# Side-chain substitutions in a nanobody against a Methylobacterium DUF6894 protein

A surface that mixes charged and nonpolar side chains asks two things of a binder: it must cover exposed hydrocarbon, and it must offer partners to any polar groups it takes out of water. The target here, a DUF6894 domain-containing protein from Methylobacterium (possibly one domain of it), presents such a mixture across helices, strands and loops. The binder is a 119-residue nanobody (VHH). All structures and outcomes here are computational predictions, not experimental measurements.

Target sequence: MPRYYFDVQNGDMVCDDRGTECPDLNGVKRHMKELIASLIWNTIQSHRDQLVCRILVRDQNGNVIYMSAVSYNGAWVDFSTRAA

Starting nanobody: QVQLAETGGGLVQPGGARTLSCAASESIEFILKMGWYRQAPGKPRELVAEIGLKGRINYGDSLKGRFTISRDNAANTVNLQMNNLAPEDTALYYCNAELIDFVRRLDYWGQGTQVTVSS

This is the structural model for those sequences.
Amino acid sequence: MPRYYFDVQNGDMVCDDRGTECPDLNGVKRHMKELIASLIWNTIQSHRDQLVCRILVRDQNGNVIYMSAVSYNGAWVDFSTRAA
Amino acid sequence: QVQLAETGGGLVQPGGARTLSCAASESIEFILKMGWYRQAPGKPRELVAEIGLKGRINYGDSLKGRFTISRDNAANTVNLQMNNLAPEDTALYYCNAELIDFVRRLDYWGQGTQVTVSS
């Protein structure tokens, strides 16, 4: 079964050394969705309001075959001052 | 920080069965991958089974058919059912959780639970 590597880039590259076996490109997309869900969840659970990164999918030859950009940004607002 | 606690190890007769359980200190619902690894004396640590966030399973090459991994999000556990155990299955079995923080990849490991198959 082909193995794919899901690197996360936020300035620096966080390489995926283990990889994940995916039977086809639909399997790659399914794992991408899981990865994005996990990233956002862990950011929120770490009390962070900011996540901006790219996910690069490499095949076994090292070729990048897919890329996704992920952004989560939260901010407190004060509605009592917005009338100005 | 995820803490993992393995249970279910011990001595078993050849051909026997055993279920290992890994309890997590936090919800496992959004953990990218959880799994079981084992290390026999003098051998490198090897994948036994892993299960993804949506339940996708991969088994170590020689283990498919005898071992079954499952996750129970309500109980917050990942379980490994081992059947038809043989002396070569004797090892320290570790629970692993792979988390991804945008700054780094994080691996959380349990202390391990020993499974010993007598001859």
């Amino acid at each position: 079964m082909p193995r794919y590597y899901f690197d996360v880039q936020n300035g620096d590259m966080v390489c995926d050394d283990r990889g994940t076996e995916c039977p086809d490109l639909n399997g790659v997309k399914r794992h991408m969705k899981e990865l994005i869900a996990s990233l956002i969840w862990n950011t929120i659970q770490s009390h962070r309001d900011q996540l901006v990164c790219r996910i690069l999918v490499r095949d076994q030859n090292g070729n990048v075959i897919y890329m996704s950009a992920v952004s989560y940004n939260g901010a407190w607002v004060d509605f009592s001052t917005r009338a100005a | 920080q995820v803490q993992l606690a393995e249970t279910g190890g011990g001595l078993v007769q050849p051909g026997g069965a055993r279920t290992l359980s890994c309890a997590a200190s936090e919800s496992i619902e959004f953990i990218l991958k959880m799994g079981w690894y084992r290390q026999a004396p003098g051998k490198p640590r090897e994948l036994v089974a892993e299960i993804g966030l949506k339940g996708r399973i991969n088994y170590g090459d020689s283990l498919k058919g005898r071992f079954t991994i499952s996750r129970d999000n309500a109980a917050n556990t990942v379980n490994l059912q081992m059947n038809n155990l043989a002396p070569e299955d004797t090892a320290l079995y570790y629970c692993n959780a792979e988390l991804i923080d945008f700054v780094r990849r994080l691996d959380y490991w349990g202390q391990g639970t020993q499974v010993t198959v007598s001859s």

Residues are numbered sequentially along each chain, not by an antibody scheme. Every substitution is in the binder, and each variant is compared with the working design, the best one up to that point.

## Variant 1: p.Arg105Tyr

Binder Arg105 lies in CDR3. The starting design has no reliable docked arrangement, so the arginine has no assignable contacts. With tyrosine in its place, the modelled interaction gets stronger, and this becomes the working design.

Tyr105 hydrogen-bonds to the backbone of target Phe6 and lies against Val14, Cys15 and Asp16. A flat ring with a polar tip plausibly suits this patch, covering a stretch of loop while reaching the neighboring strand.

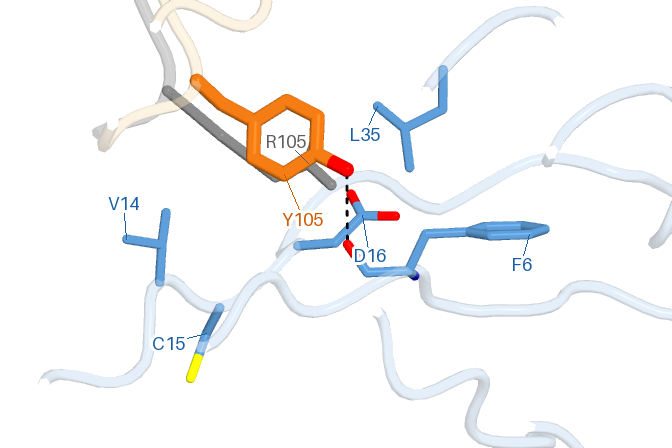
The p.Arg105Tyr site with target Phe6, Val14, Cys15 and Asp16, showing the old side chain in gray, the new one in orange and target residues in blue. Here and below, any dashes link polar atoms that lie close in one sampled model; some don't hold up in repeat predictions, and the text doesn't count them.

## Variant 2: p.Lys54Leu

In CDR2, binder Lys54 rests on the target's helical Glu34 and hydrogen-bonds to it through the main chain. Leucine is favored by the calculation and is carried forward.

Leu54 keeps both contacts and adds packing against target Lys33. Elsewhere, binder Leu53 reaches target Ser38 and binder Gly55 gains a backbone bond to Glu34. Lysine and glutamate have hydrocarbon stems beneath their charges, and leucine probably covers these without bringing another positive charge near the target's lysine.

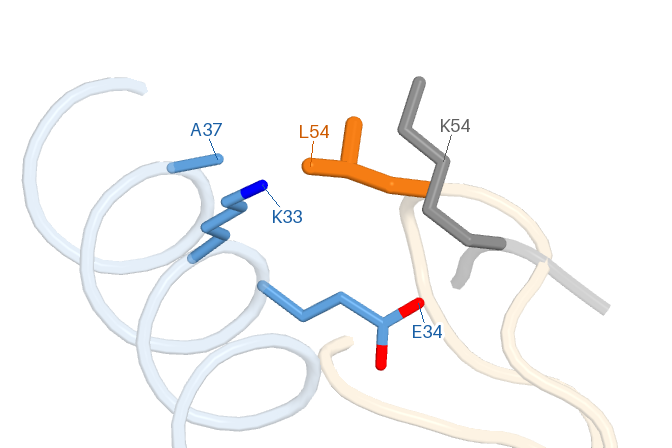
The p.Lys54Leu site beside target Lys33, Glu34 and Ala37.

## Variant 3: p.Tyr105Arg

This substitution restores the original arginine, removing the ring that spans target Val14 to Asp16 and bonds to the Phe6 backbone. The variant underperforms in silico, so Tyr105 stays.

Arginine also makes the Phe6 bond and touches Asp16, but it leaves Val14 and Cys15. Since the hydrogen bond survives, broader packing is the likelier source of tyrosine's advantage.

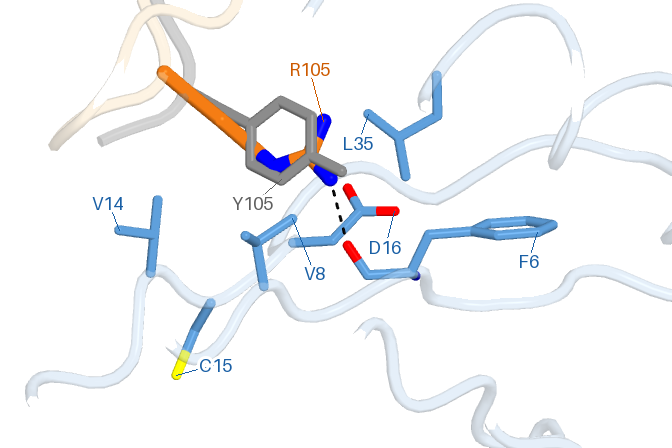
The p.Tyr105Arg site with target Phe6, Val14, Cys15 and Asp16.

## Variant 4: p.Leu54Gln

Glutamine replaces the CDR2 leucine that packs on target Lys33 and Glu34. The modelled interaction gets much weaker, and leucine is kept.

Gln54 holds its packing and backbone bond with Glu34 but loses Lys33, and the bond from binder Gly55 to Glu34 also disappears. An amide appears to be a poor cover for this part of the helix, which suggests that nonpolar character matters beyond the mere absence of charge.

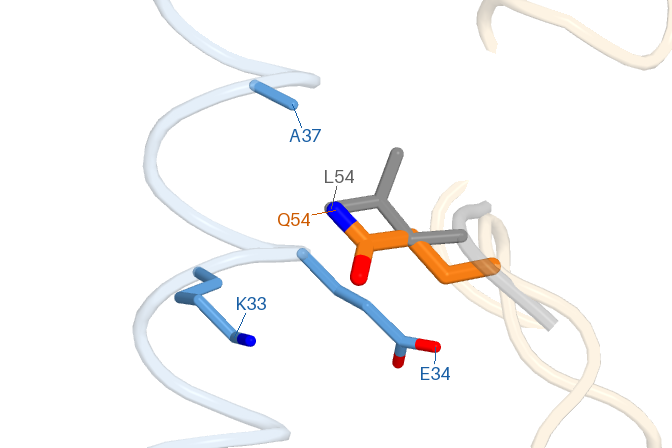
The p.Leu54Gln site beside target Lys33, Glu34 and Ala37.

## Variant 5: p.Gly52Asn

Binder Gly52, in CDR2, only grazes target Glu34. Asparagine here is strongly disfavored by the calculation and is not adopted.

The variant has no dependable pose, so there are no contacts to explain the result. The side chain may crowd the approach to the helix, or the loop may need glycine's conformational freedom.

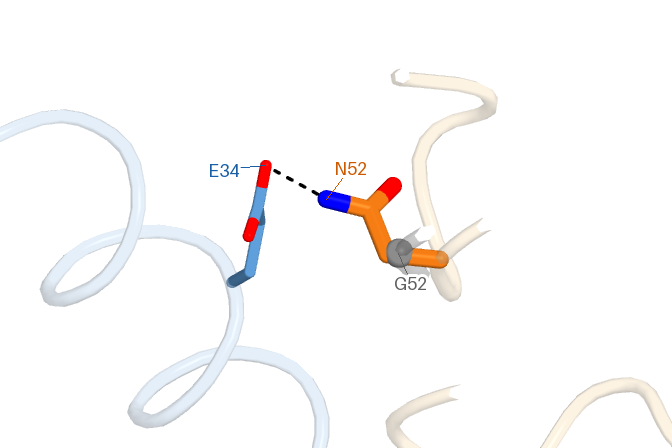
The p.Gly52Asn site with target Glu34.

## Variant 6: p.Tyr105His

Histidine puts a smaller, more polar ring where binder Tyr105 bonds to target Phe6 and covers Val14, Cys15 and Asp16. It underperforms by a wide margin in silico, leaving the working design unchanged.

Like arginine, His105 retains the Phe6 bond and the Asp16 contact while losing the other two residues. Binder Val103 picks up target Val8 and Val14, evidently without compensating. An aromatic ring alone seems insufficient, and its size and polarity probably count.

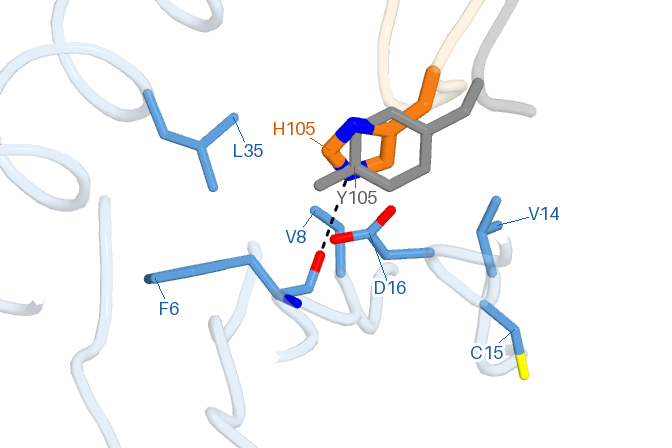
The p.Tyr105His site with target Phe6, Val14, Cys15 and Asp16.

## Variant 7: p.Arg56Ser

Binder Arg56, in CDR2, packs on target Arg30 and His31 and meets Glu34 with both a salt bridge and a backbone hydrogen bond. Shortening it to serine leaves the modelled interaction about the same, and Arg56 remains.

Ser56 keeps the backbone bond and forms another hydrogen bond to Glu34. The packing and salt bridge go, as does a separate salt bridge between binder Glu98 and target Arg18. A small hydroxyl may serve Glu34 about as well as a flexible, charged side chain.

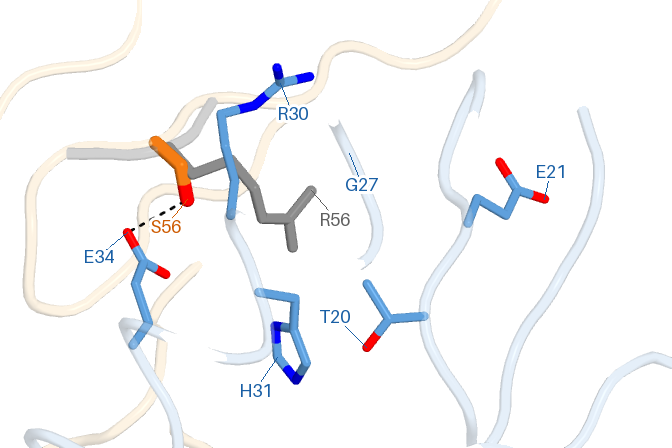
The p.Arg56Ser site with target Arg30, His31 and Glu34.

## Variant 8: p.Leu53Ile

Binder Leu53 sits against target Glu34 and Ser38, one helical turn apart. Its isomer isoleucine outperforms it in silico and joins Leu54 and Tyr105 in the working design.

Ile53 packs on the same pair and adds a backbone hydrogen bond to Glu34, while binder Lys33 gains contact with target His31. Branching nearer the backbone restricts conformation, which may settle CDR2 into a better position for bonding.

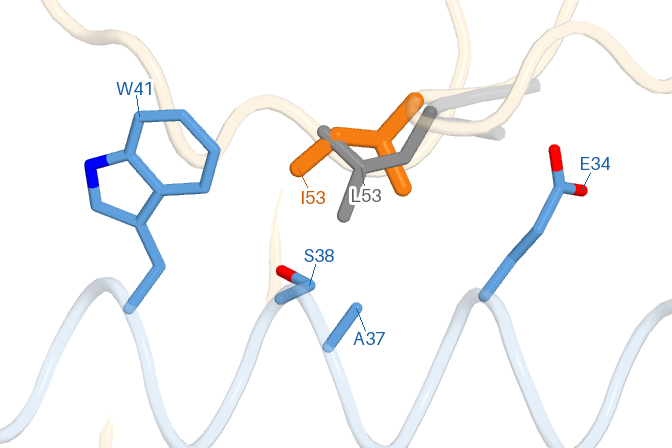
The p.Leu53Ile site with target Glu34, Ala37, Ser38 and Trp41.

## Variant 9: p.Phe102Val

In CDR3, binder Phe102 lies on target Asn42, Thr43 and Arg48, where the helix gives way to a loop. The calculation disfavors valine, and the phenylalanine is retained.

Val102 touches target Leu51 instead of those three residues. Although nonpolar, it is probably too short to span the surface that the ring covers.

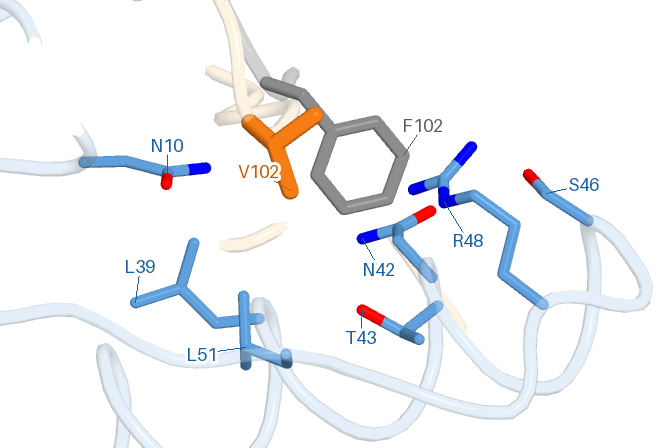
The p.Phe102Val site with target Asn42, Thr43, Arg48 and Leu51.

## Variant 10: p.Phe102Lys

Lysine brings length and a positive charge to the position where binder Phe102 meets target Asn42, Thr43 and Arg48. The result is a far weaker modelled interaction, and the variant is set aside.

The nanobody shifts on the target, leaving Lys102 with only a glancing contact to Val14. In CDR1, binder Phe30 trades target Trp41 for Leu39, and binder Leu32 stops packing on Glu34 and Ser38. Loss of the ring and repulsion from target Arg48 could both contribute, though the movement prevents a purely local explanation.

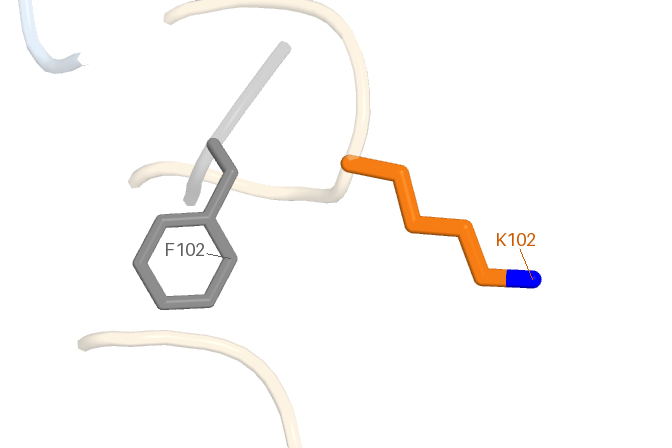
The p.Phe102Lys site, with the old binder laid onto the new pose and no target residue close enough to draw.

## Variant 11: p.Leu54Tyr

In the working design, binder Leu54 now touches target Ala37 as well as Lys33 and Glu34, whose backbone bond it retains. Tyrosine underperforms heavily in silico, so Leu54 stays.

Tyr54 makes the same contacts, and these alone do not explain the drop. However, binder Ile53 loses target Ser38 and binder Lys33 loses target His31, suggesting that the bulky ring disturbs the fit of other residues.

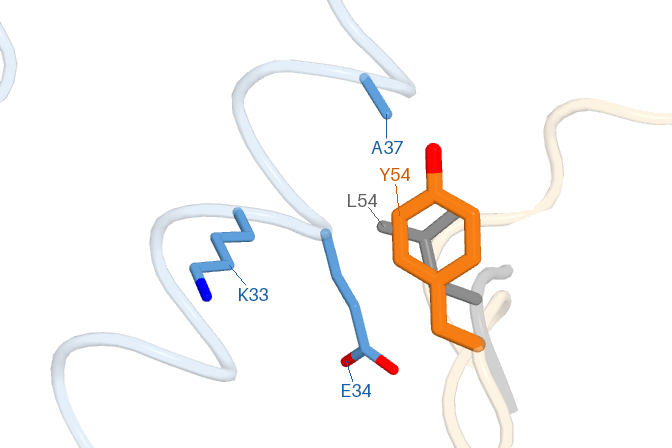
The p.Leu54Tyr site beside target Lys33, Glu34 and Ala37.

## Variant 12: p.Phe30Met

Binder Phe30, in CDR1, packs along target Ser38, Trp41, Asn42 and Gln45, with a backbone hydrogen bond to Ser38. The calculation has no clear preference between it and methionine, and Phe30 is kept.

Met30 still packs on Ser38 and Trp41, while its backbone bond moves to Asn42 and binder Glu29 gains packing there. This end of the helix appears to accept a flexible nonpolar chain as readily as a ring.

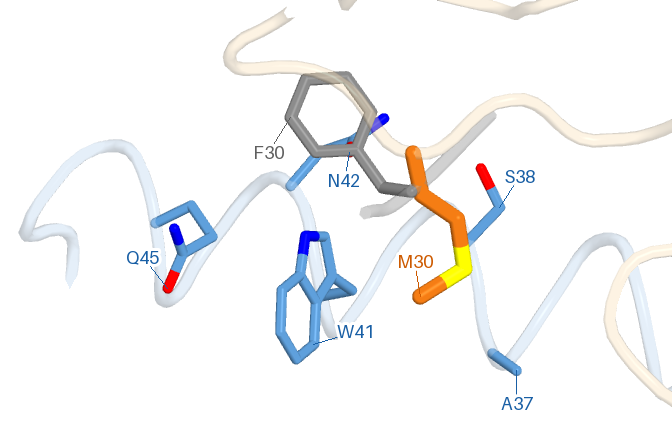
The p.Phe30Met site with target Ser38, Trp41, Asn42 and Gln45.

## Variant 13: p.Leu54Phe

Phenylalanine introduces a ring without a hydroxyl where binder Leu54 contacts target Lys33, Glu34 and Ala37. The modelled interaction gets weaker, and leucine holds its place.

Phe54 preserves the local contacts, but as with tyrosine, binder Ile53 loses target Ser38 and binder Lys33 loses target His31. New polar contacts from binder Lys33 and Arg56 do not make up the difference. Bulk is probably the shared problem, with tyrosine's hydroxyl perhaps adding to it.

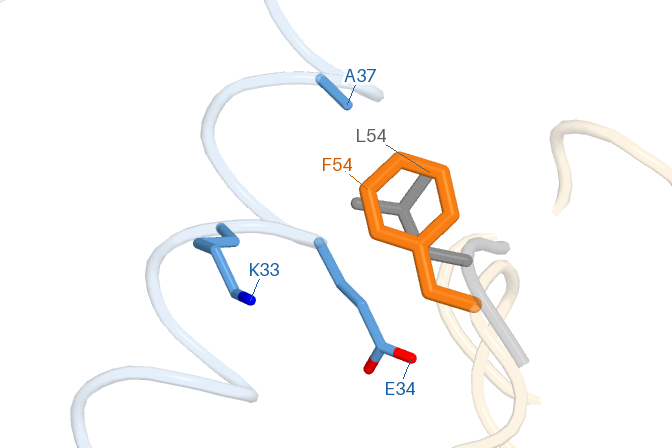
The p.Leu54Phe site beside target Lys33, Glu34 and Ala37.

## Variant 14: p.Ile100Val

Binder Ile100, in CDR3, contacts a hydrophobic cluster of target Val8, Val14, Leu35 and Leu39, and makes a backbone hydrogen bond to Asn42. Valine, one carbon smaller, performs about equally in silico, and the working design keeps isoleucine.

Val100 retains only Leu39, while binder Phe102 gains target Leu51. The contacts do not readily explain why so much lost packing costs so little.

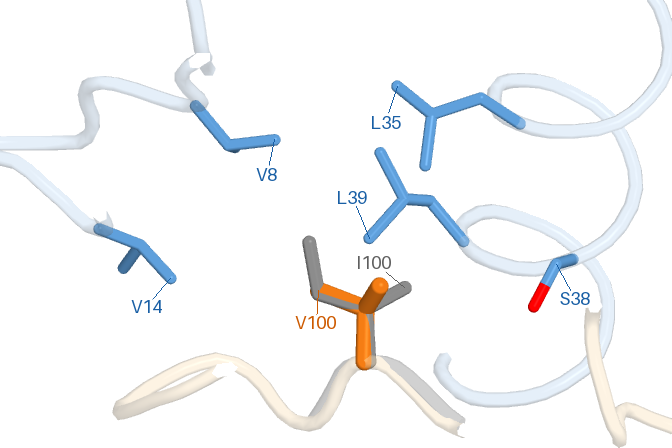
The p.Ile100Val site with target Val8, Val14, Leu35 and Leu39.

## Variant 15: p.Leu32Ile

In CDR1, binder Leu32 nestles against the target helix at His31, Glu34, Leu35 and Ser38. Its exchange for isoleucine is sharply disfavored by the calculation and goes no further.

Ile32 loses His31 but keeps the rest, and the salt bridge from binder Glu98 to target Arg18 is lost. That bridge also vanishes with p.Arg56Ser at no evident cost, so shape is the more plausible cause. The same isomer swap that helps at position 53 may fit this helical face poorly.

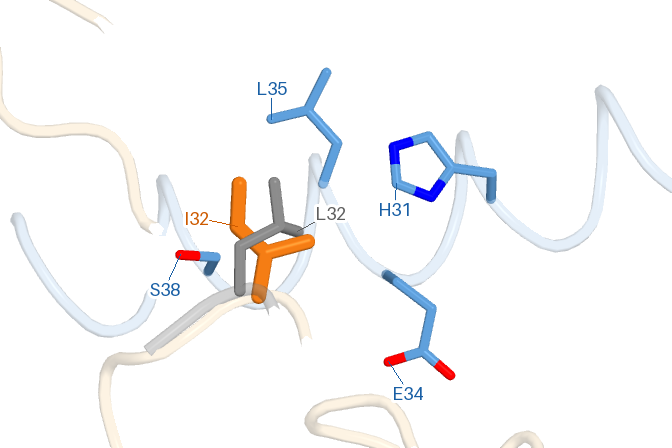
The p.Leu32Ile site with target His31, Glu34, Leu35 and Ser38.

## Variant 16: p.Phe102Ser

Serine removes the ring that binder Phe102 lays over target Asn42, Thr43 and Arg48. This variant underperforms in silico and is dropped.

Ser102 only brushes target Val14 and Arg48. Neither small replacement at this position, polar or nonpolar, matches phenylalanine, which points to a need for broad coverage.

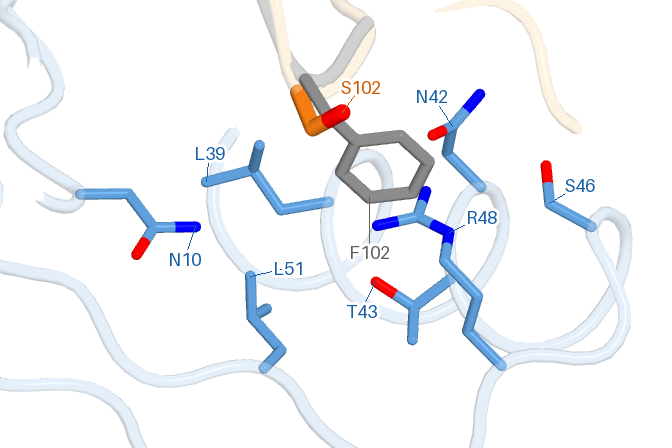
The p.Phe102Ser site with target Asn42, Thr43 and Arg48.

## Variant 17: p.Glu98Ala

Binder Glu98, in CDR3, forms a salt bridge with target Arg18 while sitting near the like-charged Asp16. Alanine gives a weaker modelled interaction, so glutamate stays.

Ala98 hardly reaches Arg18, and binder Lys33 loses its packing on target His31. The acid's attraction to Arg18 may outweigh its repulsion from Asp16. Because the bridge is dispensable with p.Arg56Ser, though, glutamate could also matter by supporting nearby residues.

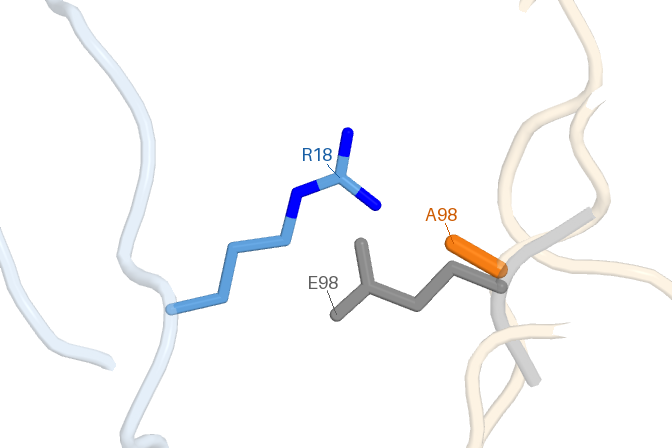
The p.Glu98Ala site with target Arg18.

## Variant 18: p.Tyr105His

Histidine is tried again, now with Ile53 present, in place of the binder tyrosine that bonds to target Phe6 and packs on Val14 through Asp16. The calculation again strongly disfavors it, and Tyr105 is retained.

His105 keeps only the Phe6 bond and the Asp16 contact, and binder Ile53 and Gly55 lose their backbone bonds to target Glu34. Seeing the same local loss in both backgrounds supports a role for covering Val14 and Cys15.

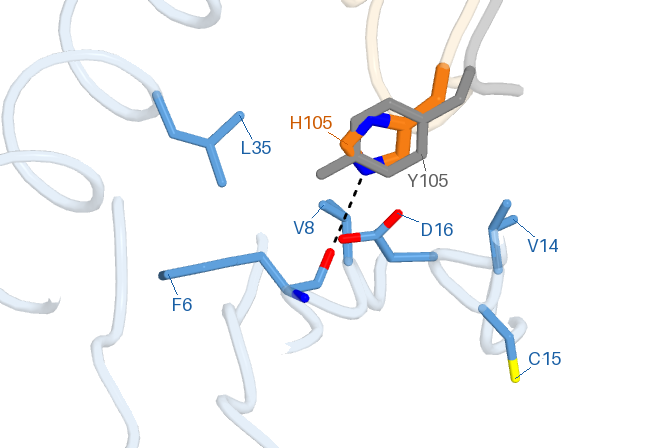
The p.Tyr105His site in the Ile53 background, with target Phe6, Val14, Cys15 and Asp16.

## Variant 19: p.Tyr105Gln

Glutamine offers hydrogen-bonding groups but no ring in place of binder Tyr105, the partner of target Phe6, Val14, Cys15 and Asp16. The modelled interaction weakens greatly, and the working design stands.

No trustworthy pose emerges, so contacts cannot be compared. The result is consistent with hydrogen-bonding ability being insufficient here without tyrosine's broad face.

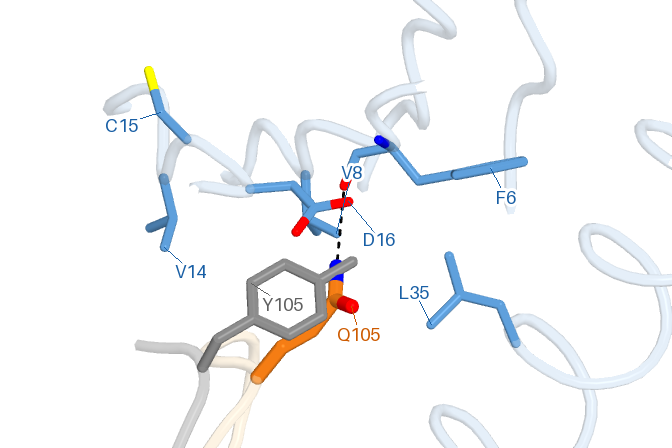
The p.Tyr105Gln site with target Phe6, Val14, Cys15 and Asp16.

## The resulting design

The best design overall carries p.Leu53Ile/p.Lys54Leu/p.Arg105Tyr. It far outperforms the starting nanobody in silico, although its predicted interface is only moderately confident.

Final nanobody: QVQLAETGGGLVQPGGARTLSCAASESIEFILKMGWYRQAPGKPRELVAEIGILGRINYGDSLKGRFTISRDNAANTVNLQMNNLAPEDTALYYCNAELIDFVRYLDYWGQGTQVTVSS

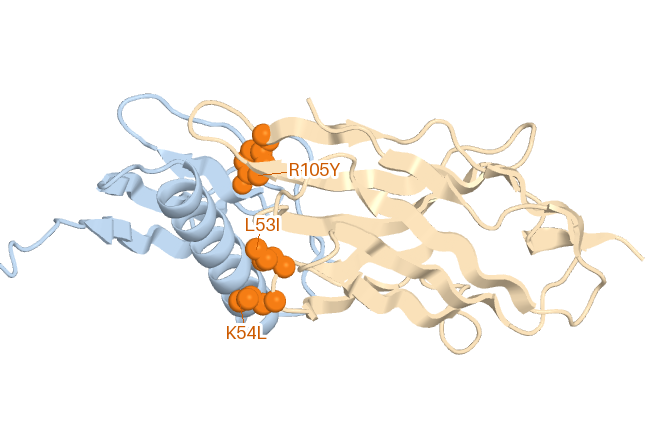
The whole final complex, with the target in pale blue, the binder in pale orange and the side chains that differ from the start as orange spheres.

## What the predictions favor against this target

Along the target helix, the predictions favor aliphatic side chains of specific shape: binder Leu32 against His31, Glu34, Leu35 and Ser38, Ile53 against Glu34 and Ser38, and Leu54 over Lys33, Glu34 and Ala37. Target Glu34 also makes backbone hydrogen bonds with binder residues 53 to 56, with glycine preferred to asparagine at position 52.

In CDR3, they favor tyrosine at 105, covering target Val14 to Asp16 and bonding to the Phe6 backbone, and phenylalanine at 102, over target Asn42, Thr43 and Arg48. Glutamate is preferred to alanine at 98, facing target Arg18. There is more latitude elsewhere in the binder, where methionine at 30, serine at 56 and valine at 100 are each tolerated singly.

The calculations argue against rings, lysine or glutamine at binder position 54, isoleucine at 32, small or positively charged residues at 102, and arginine, histidine or glutamine at 105. Despite the many charges on this surface, the predicted gains come from well-fitted, largely nonpolar side chains that keep hydrogen bonds in place.